The target is a DUF1735 domain-containing protein from Flavobacteriia.

Target sequence: MKKTFLFLLLILAFISACEKDDFCLQNPVTPRLVITFFDDTNRETPKKVQRFSLIAEGVVDSLFTNISTLDSVAIPLNPNALETKYTLKKNTVNGATVDNEIATFTITYDTEQEYVSRSCGYKVIFKNVAFSADANTWITEFTPTTLTTIDNQNSAHVQIFH

Starting nanobody, numbered sequentially along the chain: QVQLQESGGGLVQPGGSLRLSCAASGSISSIWAIGWYRQVPGKERELVATIIHGGETLFADSARGRFTISRGNAKNTVYLQMNNLKPEDTAVYYCWSFDVGRSFSATWGQGTQVTVSS

Predicted starting complex, target first:
């Protein structure tokens, strides 16, 4: 009977191992654009954006408003278009416009579906990415201006100096 | 389309607590963020708290430390726990979601009144 018990334990171990690859354990999501913010006068120093607001262009919709704790943000790109445009604001005050600084940041790209797995299906990735900012008072520079591919969000894609 | 239904508003004394609920239904698989805004009459809507896809949370400066936001595991429900309420927290509270897969746009609930007065 010891051999039968050992055999059953081996079967249980195999069953557990086989189930791992057949299920989507991660939500296969379109990667977000990761932006990091740095001090323009000391470009290795992260710099939080005071009262930061982020608005998707095309509708009067804020993703968030008046957040002072961020020196990095991960924002969605529109997978059903070839362009995403955001209004970035700093120094936003509740109902007041004093010291409110505005920049429009535009991201252009091609989209491609990438196979993830049988159980997870496809995700959208972004290729031939280009960044631009309209004339503004607070974004001094950003880098890079182009990126070949955005297919994950494990690290920052764009650095903004302010 | 996404539908959002708020509940849990009401009248509370200063220092009290309320828990708001938002039930999301419909085409919810591509929601990037779900959370809460509030509006005082004559002012613009302002963020209170948001849960972003992947579990990251964001709070307005006015809410940080007093409010928490959480999501029910088995349900598409988001909770705003509001503690140590002040008269300046009196507003209509809206559930809000942002969809990135279908429409790349926001959806708003109908709103629930929160009144903090002695």
């Amino acid at each position: 009977m010891k051999k039968t018990f050992l055999f059953l334990l081996l079967i249980l171990a195999f069953i557990s191992a086989c189930e791992k690859d057949d299920f989507c354990l991660q939500n296969p999501v379109t990667p977000r654009l990761v932006i990091t913010f740095f001090d323009d006068t000391n470009r290795e120093t992260p710099k939080k954006v005071q009262r930061f607001s982020l608005i998707a262009e095309g509708v009067v919709d804020s993703l968030f408003t008046n957040i002072s704790t961020l020196d990095s943000v991960a924002i969605p790109l529109n997978p059903n278009a070839l362009e995403t445009k955001y209004t970035l604001k700093k120094n936003t005050v509740n109902g007041a416009t004093v010291d409110n600084e505005i920049a429009t940041f535009t991201i252009t790209y091609d989209t491609e579906q990438e196979y993830v797995s049988r159980s997870c299906g496809y995700k959208v990735i972004f290729k031939n990415v280009a960044f631009s900012a309209d004339a503004n008072t607070w974004i001094t520079e950003f880098t890079p201006t182009t990126l070949t591919t955005i297919d994950n969000q494990n690290s920052a894609h764009v650095q903004i100096f302010h | 389309q996404v539908q959002l239904q708020e509940s849990g508003g009401g009248l509370v004394q200063p220092g009290g607590s309320l828990r708001l609920s938002c039930a999301a239904s419909g085409s919810i698989s591509s929601i990037w963020a779900i959370g809460w805004y509030r509006q005082v009459p004559g002012k613009e809507r302002e963020l209170v708290a948001t849960i972003i896809h992947g579990g990251e949370t964001l709070f307005a400066d006015s809410a940080r430390g007093r409010f928490t936001i959480s999501r029910g595991n088995a349900k598409n429900t988001v909770y705003l726990q509001m503690n140590n309420l002040k008269p300046e927290d009196t507003a209509v509270y809206y559930c809000w979601s942002f969809d990135v897969g279908r429409s790349f746009s926001a959806t708003w609930g109908q709103g629930t009144q929160v009144t903090v007065s002695s």

No experiment stands behind these structures or binding outcomes; all are computed predictions.

Does the His53Asp variant represent an improvement in binding to the target? Yes, a predicted improvement. In the binder's CDR2, histidine only grazes the target's Asn27 and Arg32, whereas aspartate forms a salt bridge with Arg32. That charge pairing probably explains the gain, helped by a new hydrogen bond from binder Trp32 to the backbone of target Ala74, although hydrogen bonds to target Thr65 and Ser68 are lost. This variant becomes the best design so far.

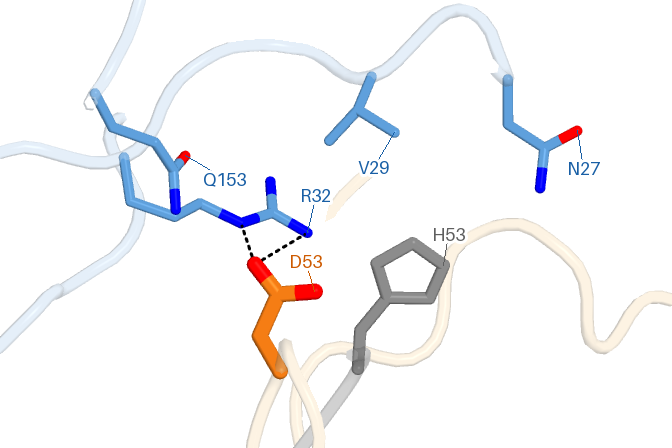
His53Asp near target Asn27 and Arg32, with the old side chain gray, the new one orange and target residues blue. In every panel, a dashed line is a polar contact in that particular model; some don't hold up in repeat predictions, and the text doesn't count them.

Does binding rise after Phe104Trp? Yes, it is predicted to rise. This CDR3 phenylalanine rests against the target's Pro76, Leu77, Asn78 and Thr84. Tryptophan keeps those contacts, reaches target Ala56 and Tyr86, and hydrogen-bonds to the backbone of target Glu57. The larger ring, with its NH donor, seems to fill the site better. The substitution is carried forward.

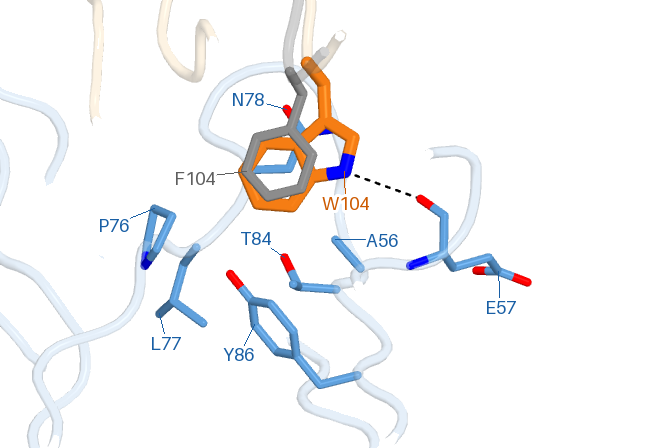
Phe104Trp among target Ala56, Glu57, Pro76, Thr84 and Tyr86.

Does Asp53Tyr/Leu58Ile/Arg102Ser improve binding, or is it a liability? It is predicted to be a major liability. Tyr53 trades the salt bridge to target Arg32 for a backbone hydrogen bond, and Ile58, also in CDR2, loses target Leu70. In CDR3, Ser102 stays as marginal to target Asn80 as arginine was. The CDR2 losses are plausible causes, but this variant cannot separate them.

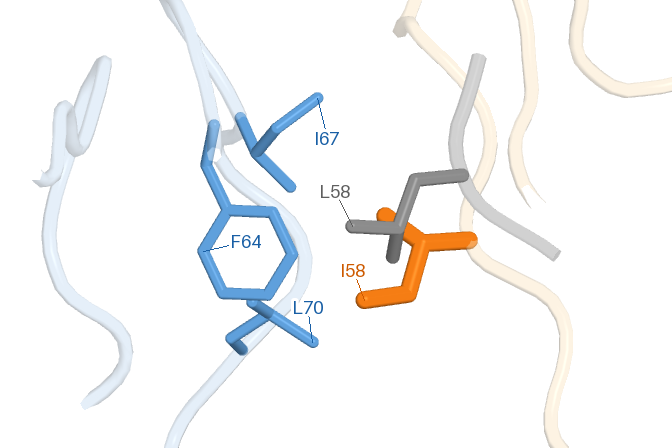
Leu58Ile beside target Phe64, Ile67 and Leu70.

How would Glu56Gln change the interaction with the target? It likely wouldn't change the predicted binding. This CDR2 glutamate skims target Leu70, and glutamine skims Leu70 and Ser72. Neither is firmly engaged, which may be why removing the charge matters little. Glu56 stays.

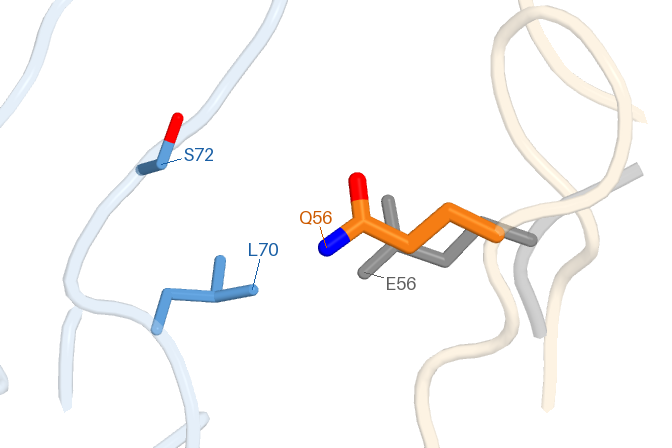
Glu56Gln near target Leu70 and Ser72.

Is Asp53Tyr alone likely to be harmful to binding? Yes, it is predicted to be harmful. Aspartate touches target Pro28 and pairs with Arg32, while the bulky, uncharged tyrosine only brushes Cys24 and Arg32. Binder Trp32 also loses its hold on target Phe64, Ala74 and Ile75. The decline supports a role for the salt bridge, but is smaller than with Asp53Tyr/Leu58Ile/Arg102Ser, suggesting that the other substitutions added harm there.

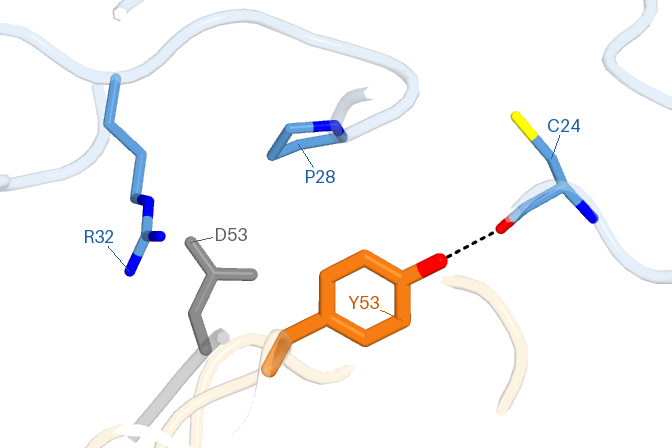
Asp53Tyr near target Cys24, Pro28 and Arg32.

Does Ala106Ser represent an improvement in binding? No, predicted binding is neither better nor worse. This CDR3 alanine lightly touches target Val59, and serine hydrogen-bonds to target Asp61. The new bond may only repay the cost of taking polar groups out of water. Alanine is kept.

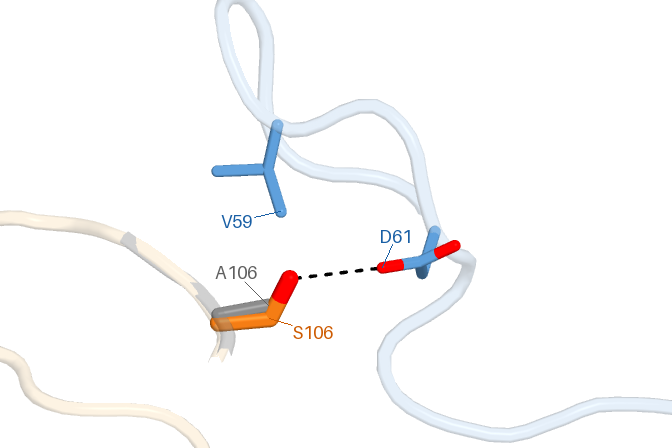
Ala106Ser beside target Val59 and Asp61.

Does binding rise after Gly54Asp? No, it stays flat in the prediction. The CDR2 glycine has no steady target contact, and aspartate just reaches the target's Ala74 and Gln153, neither of which offers a positive charge. The best design so far is unchanged.

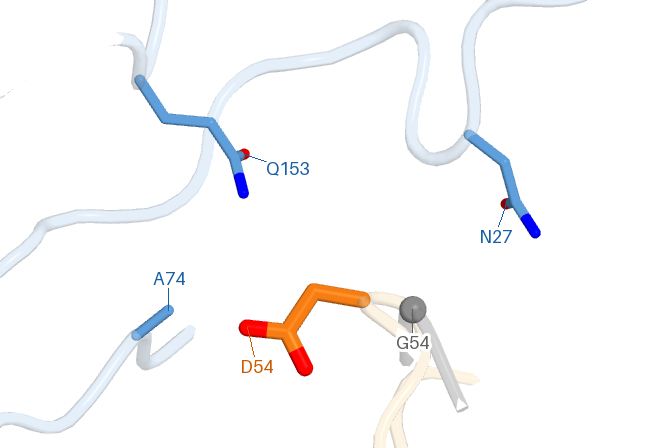
Gly54Asp near target Asn27, Ala74 and Gln153.

Does Thr57Lys improve binding, or is it a liability? Neither; it is predicted to be neutral. Neither side chain at this CDR2 position makes lasting contact with the target, so the added charge apparently has nothing to act on. Threonine remains.

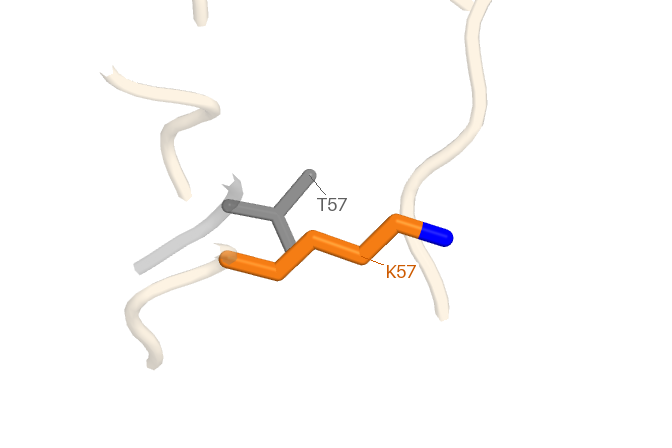
Thr57Lys, with no target residue close enough to be drawn.

How would Arg102Leu change the interaction? It would probably leave computed binding as it is. Arginine and leucine both merely graze target Asn80, consistent with a peripheral position that tolerates very different chemistry. Binder Trp32 loses contact with target Phe64 at no evident cost. Arg102 is retained.

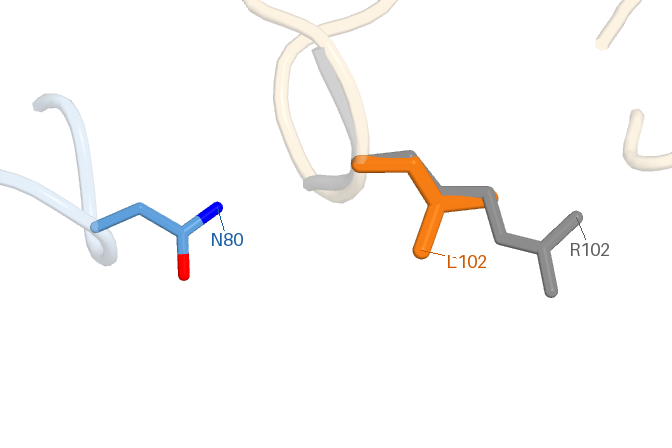
Arg102Leu beside target Asn80.

Is Gly54Asp/Glu56Gln/Asp99Asn likely to be harmful to binding? No, it is predicted to be beneficial. Gln56 now hydrogen-bonds to the backbone of target Ser72, in a strand; its amide can donate a hydrogen bond where glutamate cannot. Asp54 remains marginal, and CDR3 position 99 has no steady target contact before or after. Elsewhere, binder Phe98 and Trp104 gain contacts with target Ser62 and Val59 respectively, while some hydrogen bonds disappear.

Gly54Asp and Glu56Gln were each neutral alone, and Asp99Asn is untested alone, so the gain could come from Asn99 or from the combination. All three are carried into the best design so far.

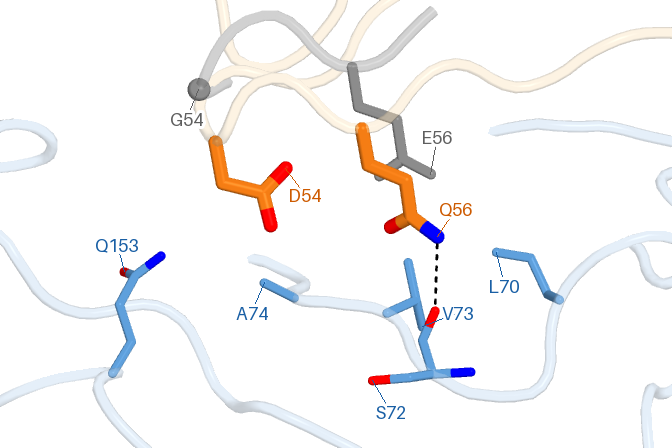
Glu56Gln and Gly54Asp near target Leu70, Ser72, Ala74 and Gln153.

Does Trp32Ile/Phe98Leu/Arg102Leu represent an improvement in binding? No, a large predicted regression. In CDR1, Trp32 spans the target's Arg32, Leu63, Phe64, Ile75 and Pro76 and hydrogen-bonds to the Ala74 backbone; isoleucine keeps only Pro76. Leu98 still reaches target Val59 and Leu63. Leu102 replaces the hydrogen bond that arginine now makes to target Asn80 with a backbone bond to Asn78. The binder shifts on the target. Losing the broad tryptophan ring is the likeliest cause, though it is not isolated.

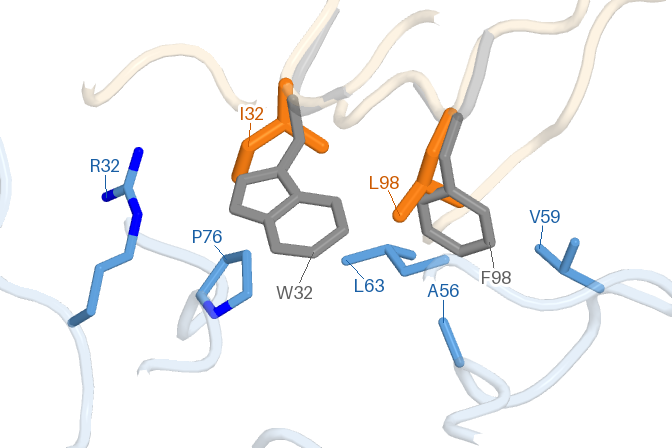
Trp32Ile and Phe98Leu near target Arg32, Val59, Leu63 and Pro76, with the old binder laid onto the new pose.

Does binding rise after Phe98Met? No, the prediction stays level. Phenylalanine lies against the target's Val59, Ser62 and Leu63, and methionine keeps Val59 and Leu63 while exchanging Ser62 for Asp61. A flexible hydrophobic chain apparently serves as well as the ring. Phe98 stays.

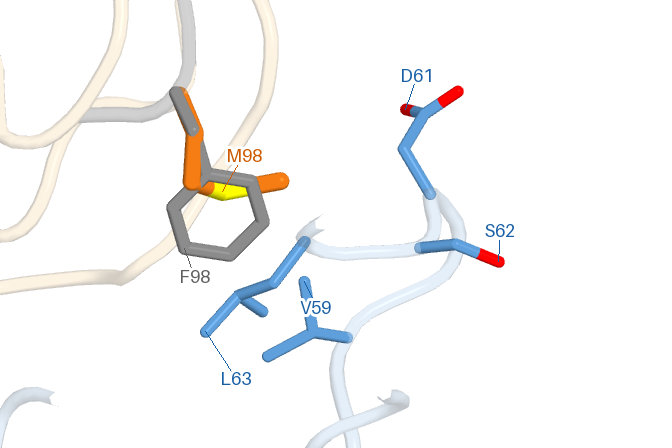
Phe98Met beside target Val59, Asp61, Ser62 and Leu63.

Does Leu58His improve binding, or is it a liability? It is a severe liability in the prediction. Leucine nestles against a hydrophobic patch formed by the target's Phe64, Ile67 and Leu70. Histidine loses Ile67, and binder Gln56 loses its bond to target Ser72. A flat, polar ring probably fits this greasy surface poorly, so leucine is kept.

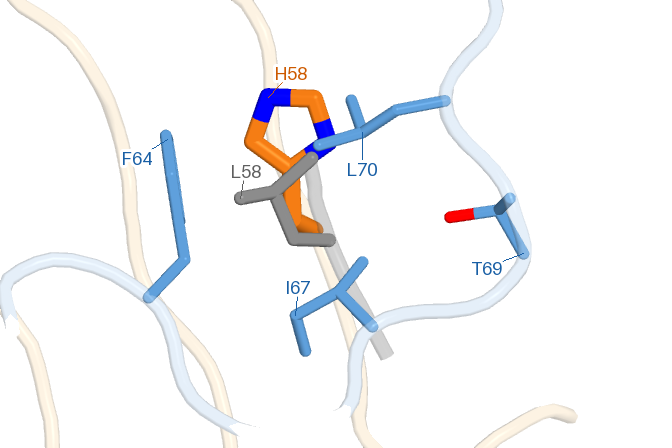
Leu58His against target Phe64, Ile67 and Leu70.

How would Trp32Leu/Phe98Leu/Arg102Ser change the interaction? It is predicted to weaken it greatly. Leu32 retains only target Pro76, Leu98 keeps Val59 and Leu63, and Ser102 gives up the hydrogen bond to Asn80. Again the binder shifts. The parallel with Trp32Ile suggests that an aliphatic side chain cannot replace this tryptophan, but both variants also carry Phe98Leu and lose Arg102, so the blame may be shared.

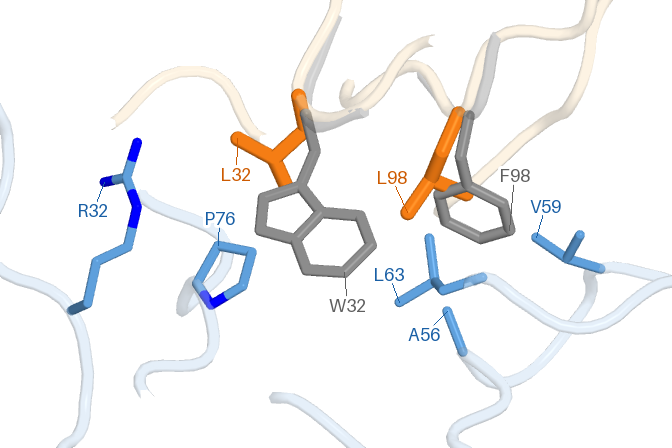
Trp32Leu and Phe98Leu near target Arg32, Val59, Leu63 and Pro76, with the old binder superimposed on the new pose.

Is Asp54Ser likely to be harmful to binding? No, it is predicted to be neutral. Serine drops aspartate's faint contacts with target Ala74 and Gln153, and contacts elsewhere are both gained and lost. Asp54 thus seems unnecessary for the earlier gain from Gly54Asp/Glu56Gln/Asp99Asn, though it stays in the design.

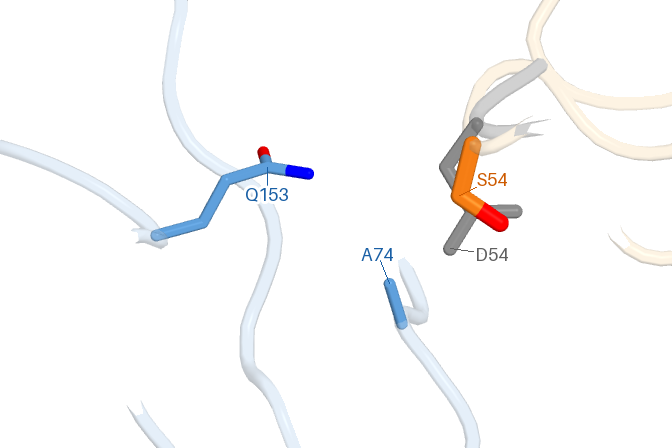
Asp54Ser near target Ala74 and Gln153.

Does Gln56Trp/Leu58Ile/Phe98Trp represent an improvement in binding? No, predicted binding is far worse. Trp56 loses the bond to target Ser72 and finds no steady partner, while Ile58 keeps only Phe64 of the target's hydrophobic patch. Trp98 extends to target Ala56, Pro76 and Tyr86, but binder Trp32 loses its bond to target Ala74, and binder Val100 leaves Pro76. The larger ring may crowd its neighbors, or the CDR2 losses may dominate.

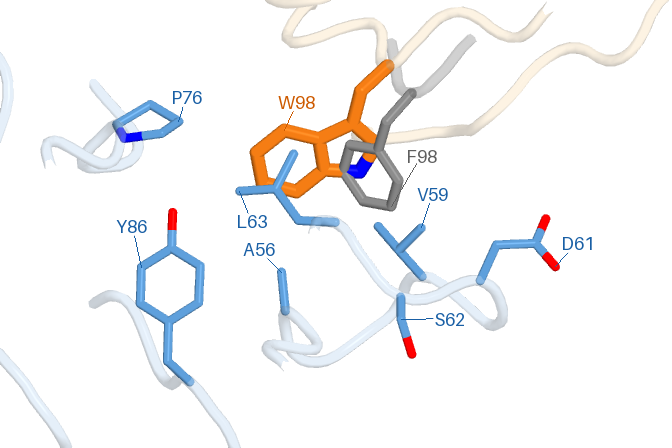
Phe98Trp among target Ala56, Val59, Leu63, Pro76 and Tyr86.

Does binding rise after Phe98Asp? No, it is predicted to fall sharply. Aspartate loses phenylalanine's contacts with the target's Val59, Ser62 and Leu63 and makes no steady ones of its own. A short, charged side chain cannot supply the hydrophobic cover that phenylalanine and methionine give, and nearby target Asp61 may repel it. The substitution is dropped.

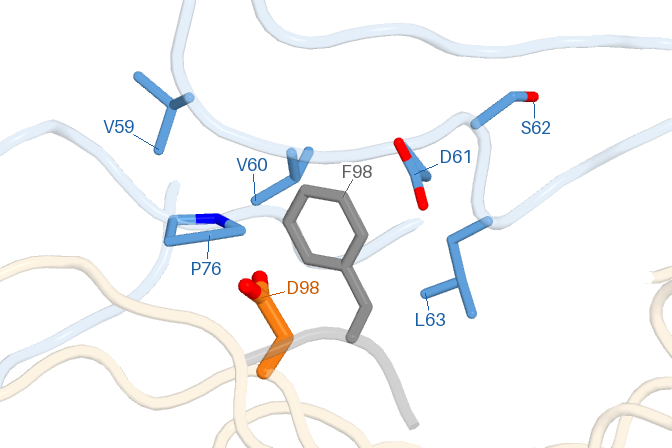
Phe98Asp near target Val59, Asp61, Ser62 and Leu63.

Does Trp96Phe improve binding, or is it a liability? Neither; the computed effect is neutral. This CDR3 tryptophan leans on target Leu63, whereas phenylalanine only skirts Asp61, Ser62 and Leu63. That contact may contribute little, or a new one between binder Trp108 and target Asp61 may compensate. Trp96 remains.

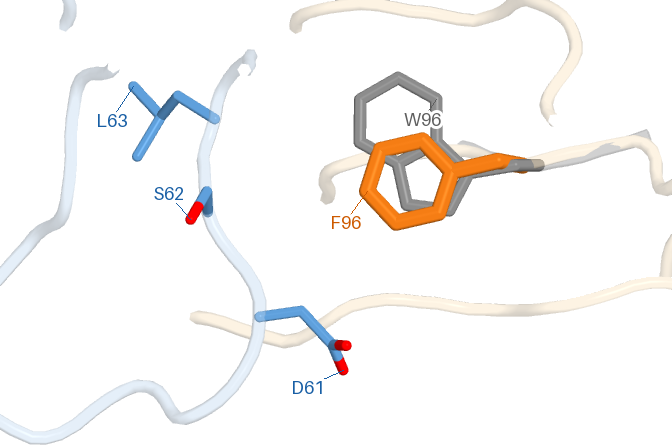
Trp96Phe beside target Asp61, Ser62 and Leu63.

The best design overall carries His53Asp/Gly54Asp/Glu56Gln/Asp99Asn/Phe104Trp. It is predicted to bind far better than the starting nanobody, with a confidently modelled interface.

Final sequence: QVQLQESGGGLVQPGGSLRLSCAASGSISSIWAIGWYRQVPGKERELVATIIDDGQTLFADSARGRFTISRGNAKNTVYLQMNNLKPEDTAVYYCWSFNVGRSWSATWGQGTQVTVSS

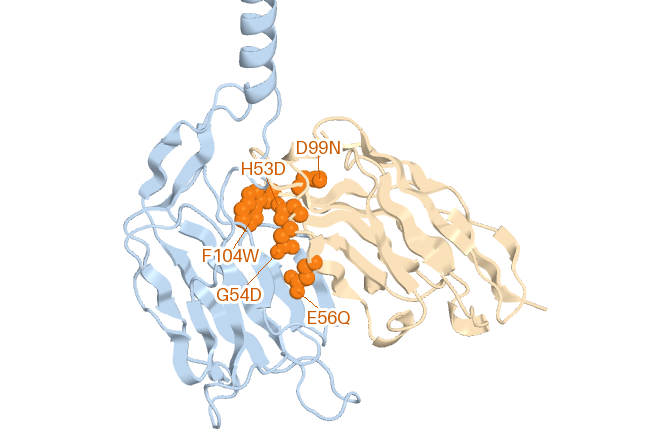
The final complex, with the target pale blue, the binder pale orange and side chains that differ from the start as orange spheres.

The predictions favor a binder that covers this target's hydrophobic surfaces and adds a well-placed charge. Binder position 104 does best with tryptophan, reaching from target Pro76 to Ala56 and Tyr86. Position 58 favors leucine against target Phe64, Ile67 and Leu70, and position 98 needs a sizable hydrophobic side chain, phenylalanine or methionine, against target Val59 and Leu63. Aspartate at 53 pairs with target Arg32. Binder Trp32 appears central and Gln56 useful, although the evidence for both comes from combined substitutions.

Binder positions 54, 57, 96, 102 and 106 tolerate the single substitutions tried, without predicted gain. The predictions argue against tyrosine at 53, histidine at 58 and aspartate at 98, and, less certainly, against isoleucine at 58 or a smaller aliphatic side chain at 32.